# Redesigning a minibinder against TusA, side chain by side chain

On the sulfurtransferase TusA from Pseudomonadota, an exposed β-strand edge lies beside a pair of helices bearing methionine, leucine and aromatic side chains. Our 92-residue minibinder covers both features: its first strand pairs with the edge, and its first and fourth helices rest against the helical face.

Target: MYCPEPVMLLHNKIRDIAEGDLLRVIATDPSTERDIPKFCLYLGHELLETGQDGDRYVYLIKKKAET

Starting binder: ARIVEIDASGFGGDIDIEALIDDLLDGSGKLKKAKEPIKKVFKEFKRDKSGKPKDLLAKLLKLVSTETDVDDEIRDLIIFIYELYIRVVNNQ

All structures here, and all verdicts on binding, come from computation rather than measurement. Each mutant is compared with the parent, the best design so far, and its substitutions carry forward only if it does better.

## D76→V and V88→S

Problem: What happens when the binder's fourth helix takes both D76→V and V88→S?

Solution: Computed binding goes down sharply. V76 settles against target Y42 and L43, where aspartate only grazed Y42, but S88 gives up valine's contact with target M8, and the binder shifts. Losing nonpolar cover over the methionine may be costly, though neither substitution is tested alone.

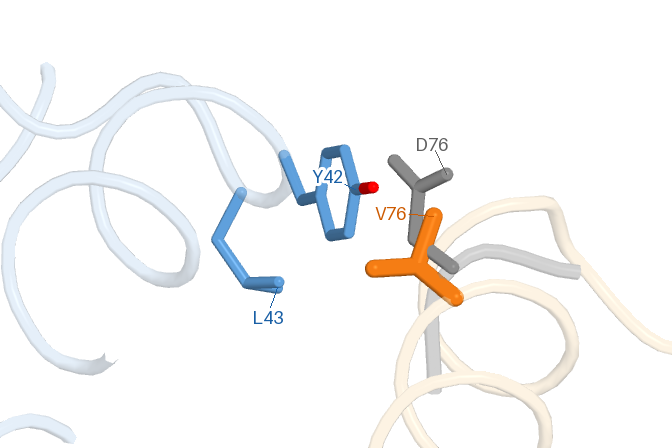
D76→V near target Y42 and L43, with the old binder overlaid on the new pose; old side chains are gray, new ones orange and target residues blue. Throughout, dashed lines are the polar contacts of just the one model drawn; the text goes by what most predictions agree on, which may be fewer bonds.

## L20→E

Problem: How does L20→E fare in the binder's first helix?

Solution: Predicted affinity decreases greatly. Leucine lies against target M8, H11 and F39, whereas glutamate keeps only M8, and binder D23 loses its hydrogen bond to target H11. A carboxylate probably pays too much to shed water in this largely nonpolar spot.

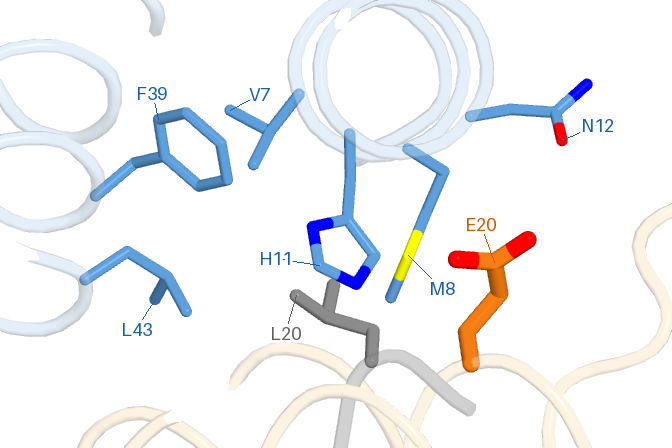
L20→E among target M8, H11 and F39.

## A19→L and L20→W

Problem: What comes of enlarging two neighbors in that helix with A19→L and L20→W?

Solution: Predicted binding is reduced. Tryptophan retains target M8 and H11 and hydrogen-bonds to the M8 backbone, but loses F39. Binder position 19, formerly brushing target H11 and R15, finds no lasting partner. Both replacements for L20 lose target F39, suggesting that leucine's fit matters, although L19 may share the blame.

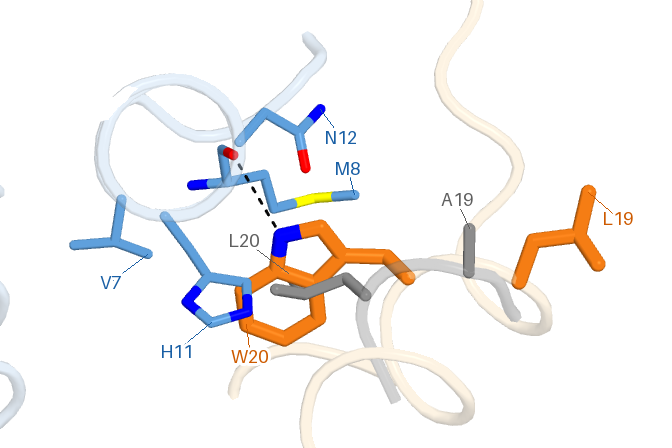
L20→W and A19→L near target M8 and H11, with the old binder overlaid on the new pose.

## R2→L and F80→S

Problem: How does the binder respond to R2→L in its first strand and F80→S in its fourth helix?

Solution: There is a large drop in computed binding. L2 preserves the backbone hydrogen bonds to target D21 and L22. F80, however, spans target D35, K38, F39 and Y42, while serine reaches only K38. Its new hydrogen bond there seems poor compensation for a broad aromatic surface.

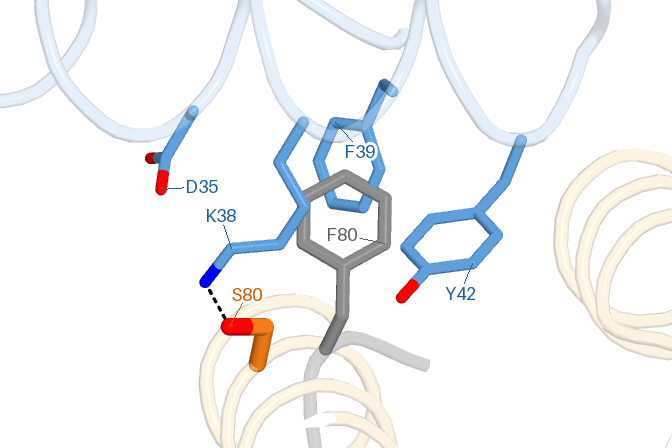
F80→S beside target D35, K38, F39 and Y42.

## L77→V

Problem: Does shortening a fourth-helix side chain with L77→V matter?

Solution: Predicted binding is essentially unchanged. Valine meets target Y42 just as leucine does, so the smaller hydrophobic group apparently suffices.

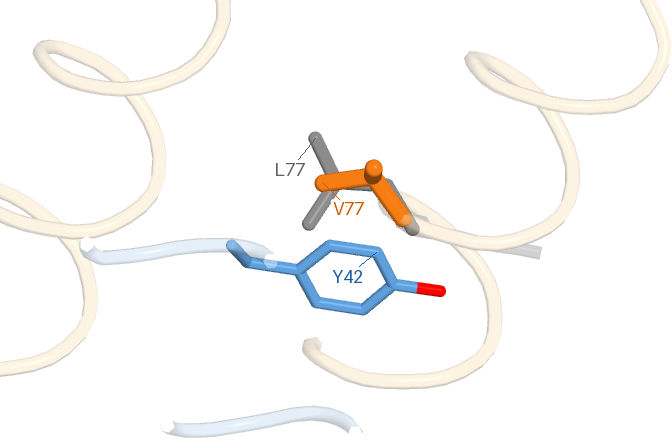
L77→V next to target Y42.

## E5→Q

Problem: What if E5→Q removes a charge from the binder's first strand?

Solution: Predicted affinity holds steady. The similarly shaped glutamine keeps glutamate's contacts with target R24 and I26, suggesting that the charge is dispensable.

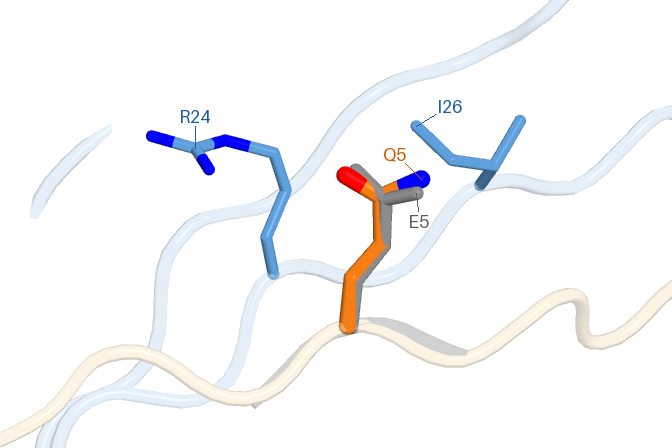
E5→Q alongside target R24 and I26.

## F11→N

Problem: What does F11→N do in the loop after that strand?

Solution: Computed binding stays about level. Phenylalanine only skims target M1 and C3, and asparagine rests on target P4 instead. There was probably little aromatic packing to lose.

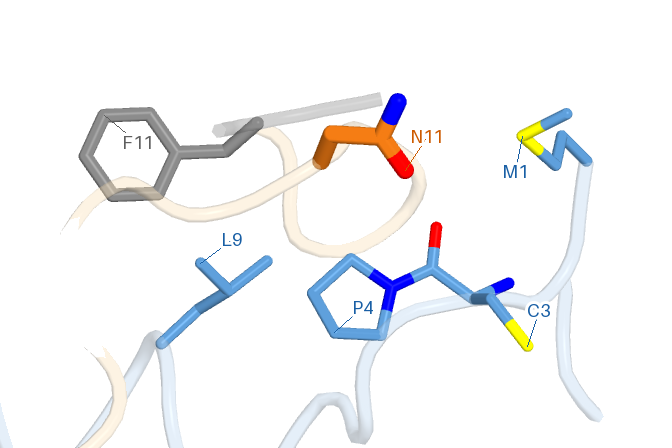
F11→N near target M1, C3 and P4.

## R2→T and I17→Y

Problem: How do R2→T in the binder's strand and I17→Y in its first helix fare together?

Solution: Predicted affinity decreases. T2 keeps the backbone bonds to target D21 and L22, and Y17 contacts target M8 as isoleucine did. The contacts leave this decline unexplained.

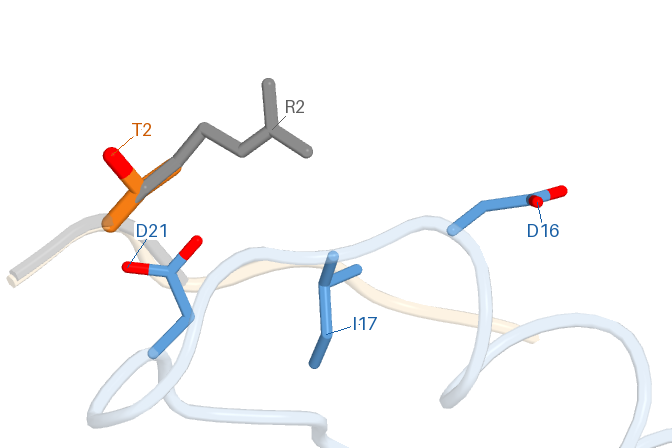
R2→T with target D16, I17 and D21.

## I6→Y and I15→N

Problem: What follows from I6→Y in the binder's strand and I15→N in the adjoining loop?

Solution: The pair leaves predicted binding about the same. Tyrosine keeps the backbone pairing and contacts with target K13 and L23, trading L10 and V25 for L9. N15 retains target M8 and adds P4. A few neighboring contacts disappear, so gains and losses may cancel.

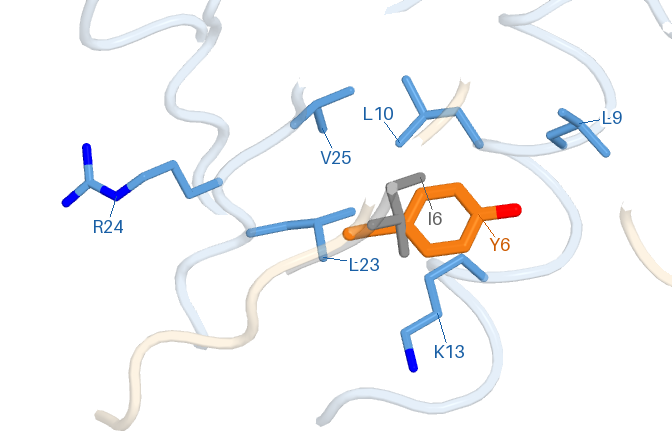
I6→Y among target L9, L10, K13, L23 and V25.

## L77→F

Problem: What does an aromatic ring, through L77→F, do in the fourth helix?

Solution: Computed binding hardly moves. Like leucine and valine, phenylalanine leans on target Y42, so this position seems tolerant of size. Binder L24 loses its own contact with that tyrosine without an evident net cost.

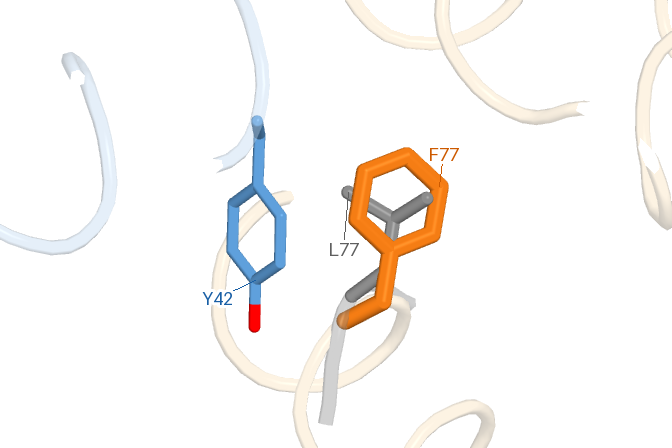
L77→F next to target Y42.

## E5→R

Problem: What happens when E5→R reverses a charge on the binder's strand?

Solution: Predicted affinity is about unchanged. Arginine keeps target I26, loses packing against R24 and sits near the likewise positive target R56. The binder shifts and forms different backbone pairings, which may help it accommodate the charge.

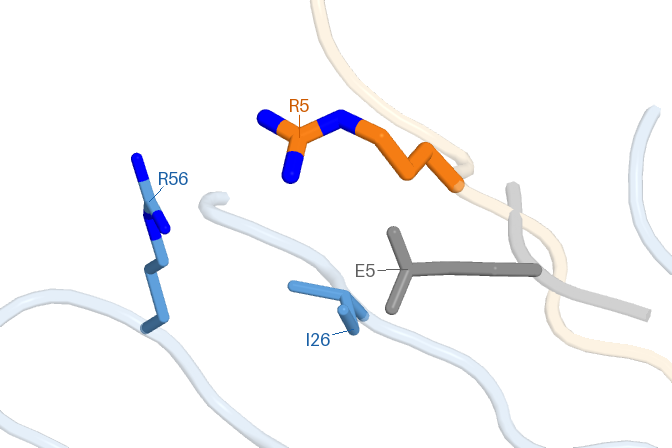
E5→R near target I26 and R56, with the old binder overlaid on the new pose.

## I6→L and V88→F

Problem: What is the effect of I6→L in the strand with V88→F in the fourth helix?

Solution: Computed binding goes up, and this mutant becomes the parent. L6 keeps the backbone bonds and contacts with target L10, K13 and V25, exchanging L23 for L9. F88 takes over valine's contact with target M8. Aromatic rings often pack well against methionine, and leucine may fit its pocket better, but the credit cannot be divided.

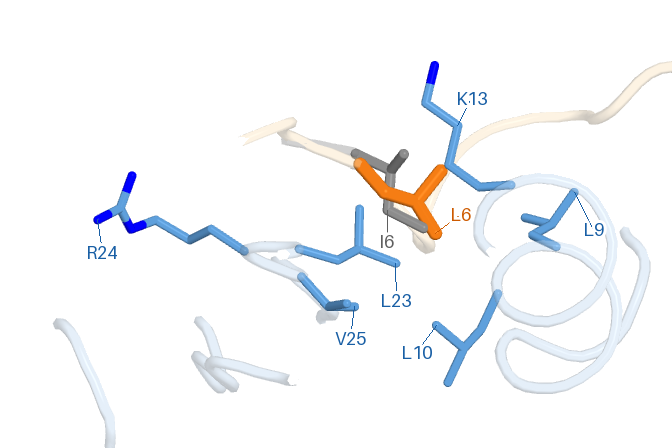
I6→L among target L9, L10, K13, L23 and V25.

## D7→N

Problem: Does neutralizing the end of the binder's strand with D7→N change anything?

Solution: No real change appears in predicted binding. Both side chains make only glancing contact with target L9 and I26, probably too little for their charge to matter.

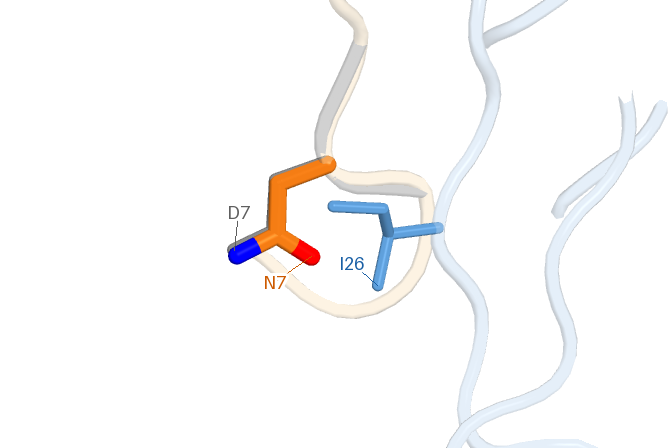
D7→N beside target I26.

## A1→P

Problem: How does A1→P fare at the binder's N-terminus?

Solution: Predicted affinity stays much the same. Proline, like alanine, hovers at the fringe of target G20 and D21, where its rigid ring apparently has little to disturb.

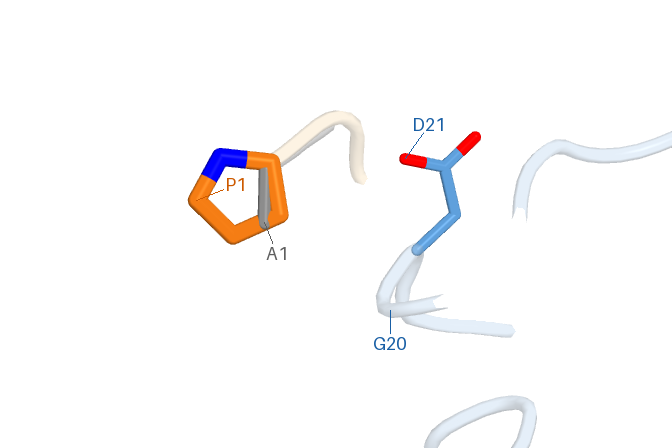
A1→P near target G20 and D21.

## I15→A and N91→P

Problem: What results from I15→A in the binder's loop and N91→P at the end of its fourth helix?

Solution: Computed binding goes down. Alanine still reaches target M8, while proline loses asparagine's faint contacts with target Y2, C3 and E5. Alanine offers less nonpolar surface, and proline cannot donate a helical backbone hydrogen bond; either could be responsible.

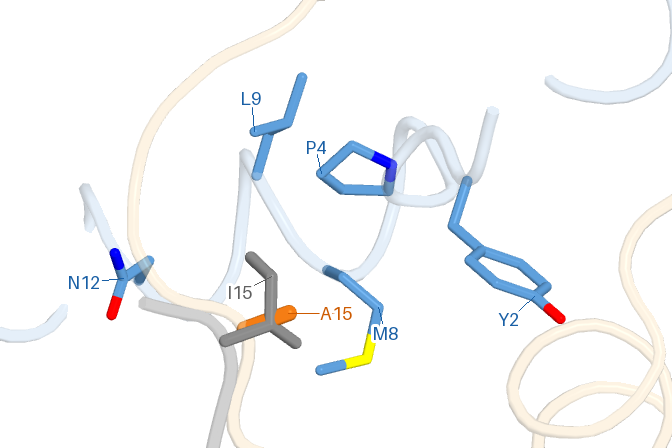
I15→A near target P4, M8 and L9.

## I3→Y

Problem: What does I3→Y do on the binder's strand?

Solution: Predicted binding is effectively unchanged. Tyrosine keeps isoleucine's contact with target L22 and hydrogen-bonds to target R24, while binder E5 loses its salt bridge to that arginine. One polar interaction may simply replace another.

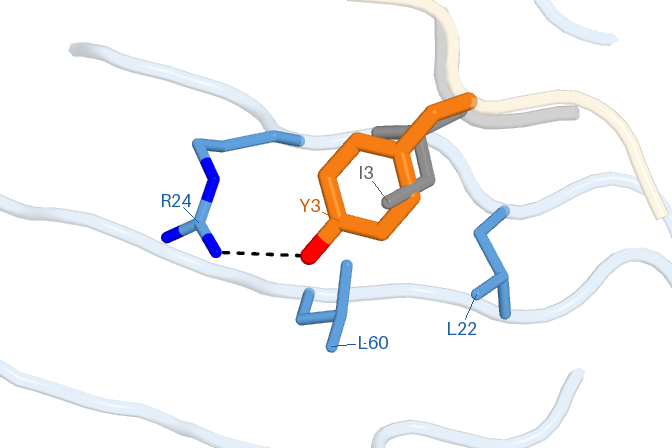
I3→Y with target L22, R24 and L60.

## V4→Y

Problem: How does V4→Y fare, one position along?

Solution: Predicted affinity increases, making this mutant the new parent. Valine contacts target I17 and L23; tyrosine spreads across target K13, I17 and D21 with the backbone pairing intact. Binder E5 also regains target I26. A broad ring with a polar tip plausibly suits this mix of nonpolar and charged neighbors.

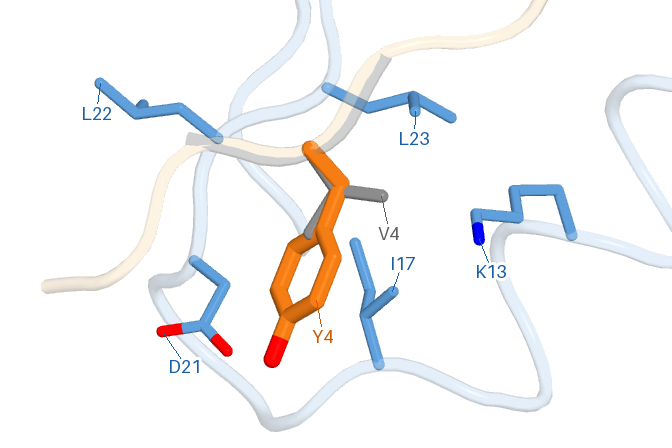
V4→Y among target K13, I17, D21 and L23.

## R2→Q and F80→L

Problem: What happens with R2→Q in the strand and F80→L in the fourth helix?

Solution: Predicted binding is greatly reduced. Q2 maintains arginine's backbone bonds, but L80 loses target F39 and Y42 and scarcely reaches D35 and K38. Hydrophobicity alone seems insufficient without the ring's reach, though both mutants replacing F80 also replace R2.

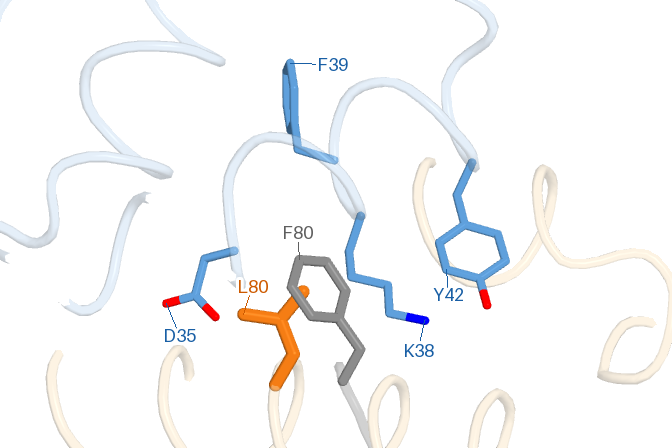
F80→L beside target D35, K38, F39 and Y42.

## I3→V

Problem: What does trimming a strand side chain with I3→V do?

Solution: Computed binding remains about where it was. Valine preserves the contact with target L22 and, being β-branched like isoleucine, should suit a strand similarly well.

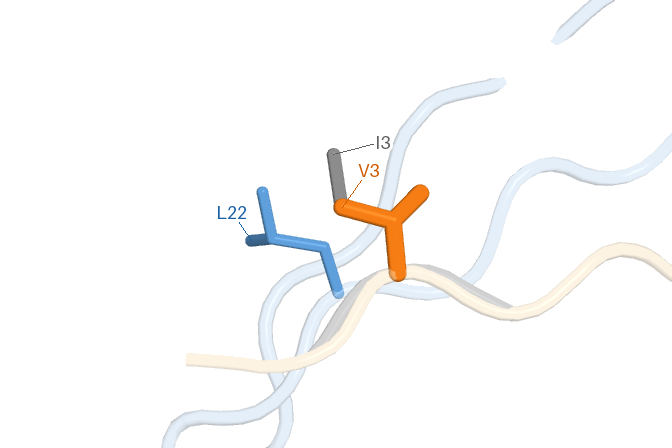
I3→V next to target L22.

## The design with V4→Y, I6→L and V88→F

The best design carries these three substitutions, and its predicted binding is greatly improved over the start, with a confidently modelled interface.

Final binder: ARIYELDASGFGGDIDIEALIDDLLDGSGKLKKAKEPIKKVFKEFKRDKSGKPKDLLAKLLKLVSTETDVDDEIRDLIIFIYELYIRFVNNQ

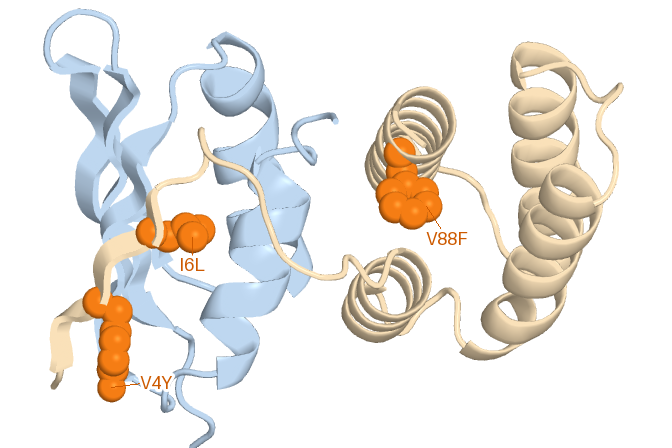
The final complex, with the target pale blue, the binder pale orange and side chains that differ from the start as orange spheres.

## What TusA wants from a binder

Along the strand edge, the predictions favor backbone pairing with target L22, R24 and I26. Tyrosine at binder position 4, lying across target K13, I17 and D21, is the only substitution that raises predicted affinity alone. Leucine at position 6, against target L9, L10 and V25, is favored together with phenylalanine at 88, over target M8.

On the helical face, the predictions favor keeping binder L20 against target H11 and F39, and the ring of binder F80 across target D35, K38, F39 and Y42. Binder positions 1, 3, 5, 7, 11 and 77 tolerate the alternatives tried, with no clear gain.

The predictions argue most directly against glutamate at binder position 20. Paired substitutions also caution against tryptophan there, smaller side chains at 80 and serine at 88, as well as R2→T with I17→Y and I15→A with N91→P.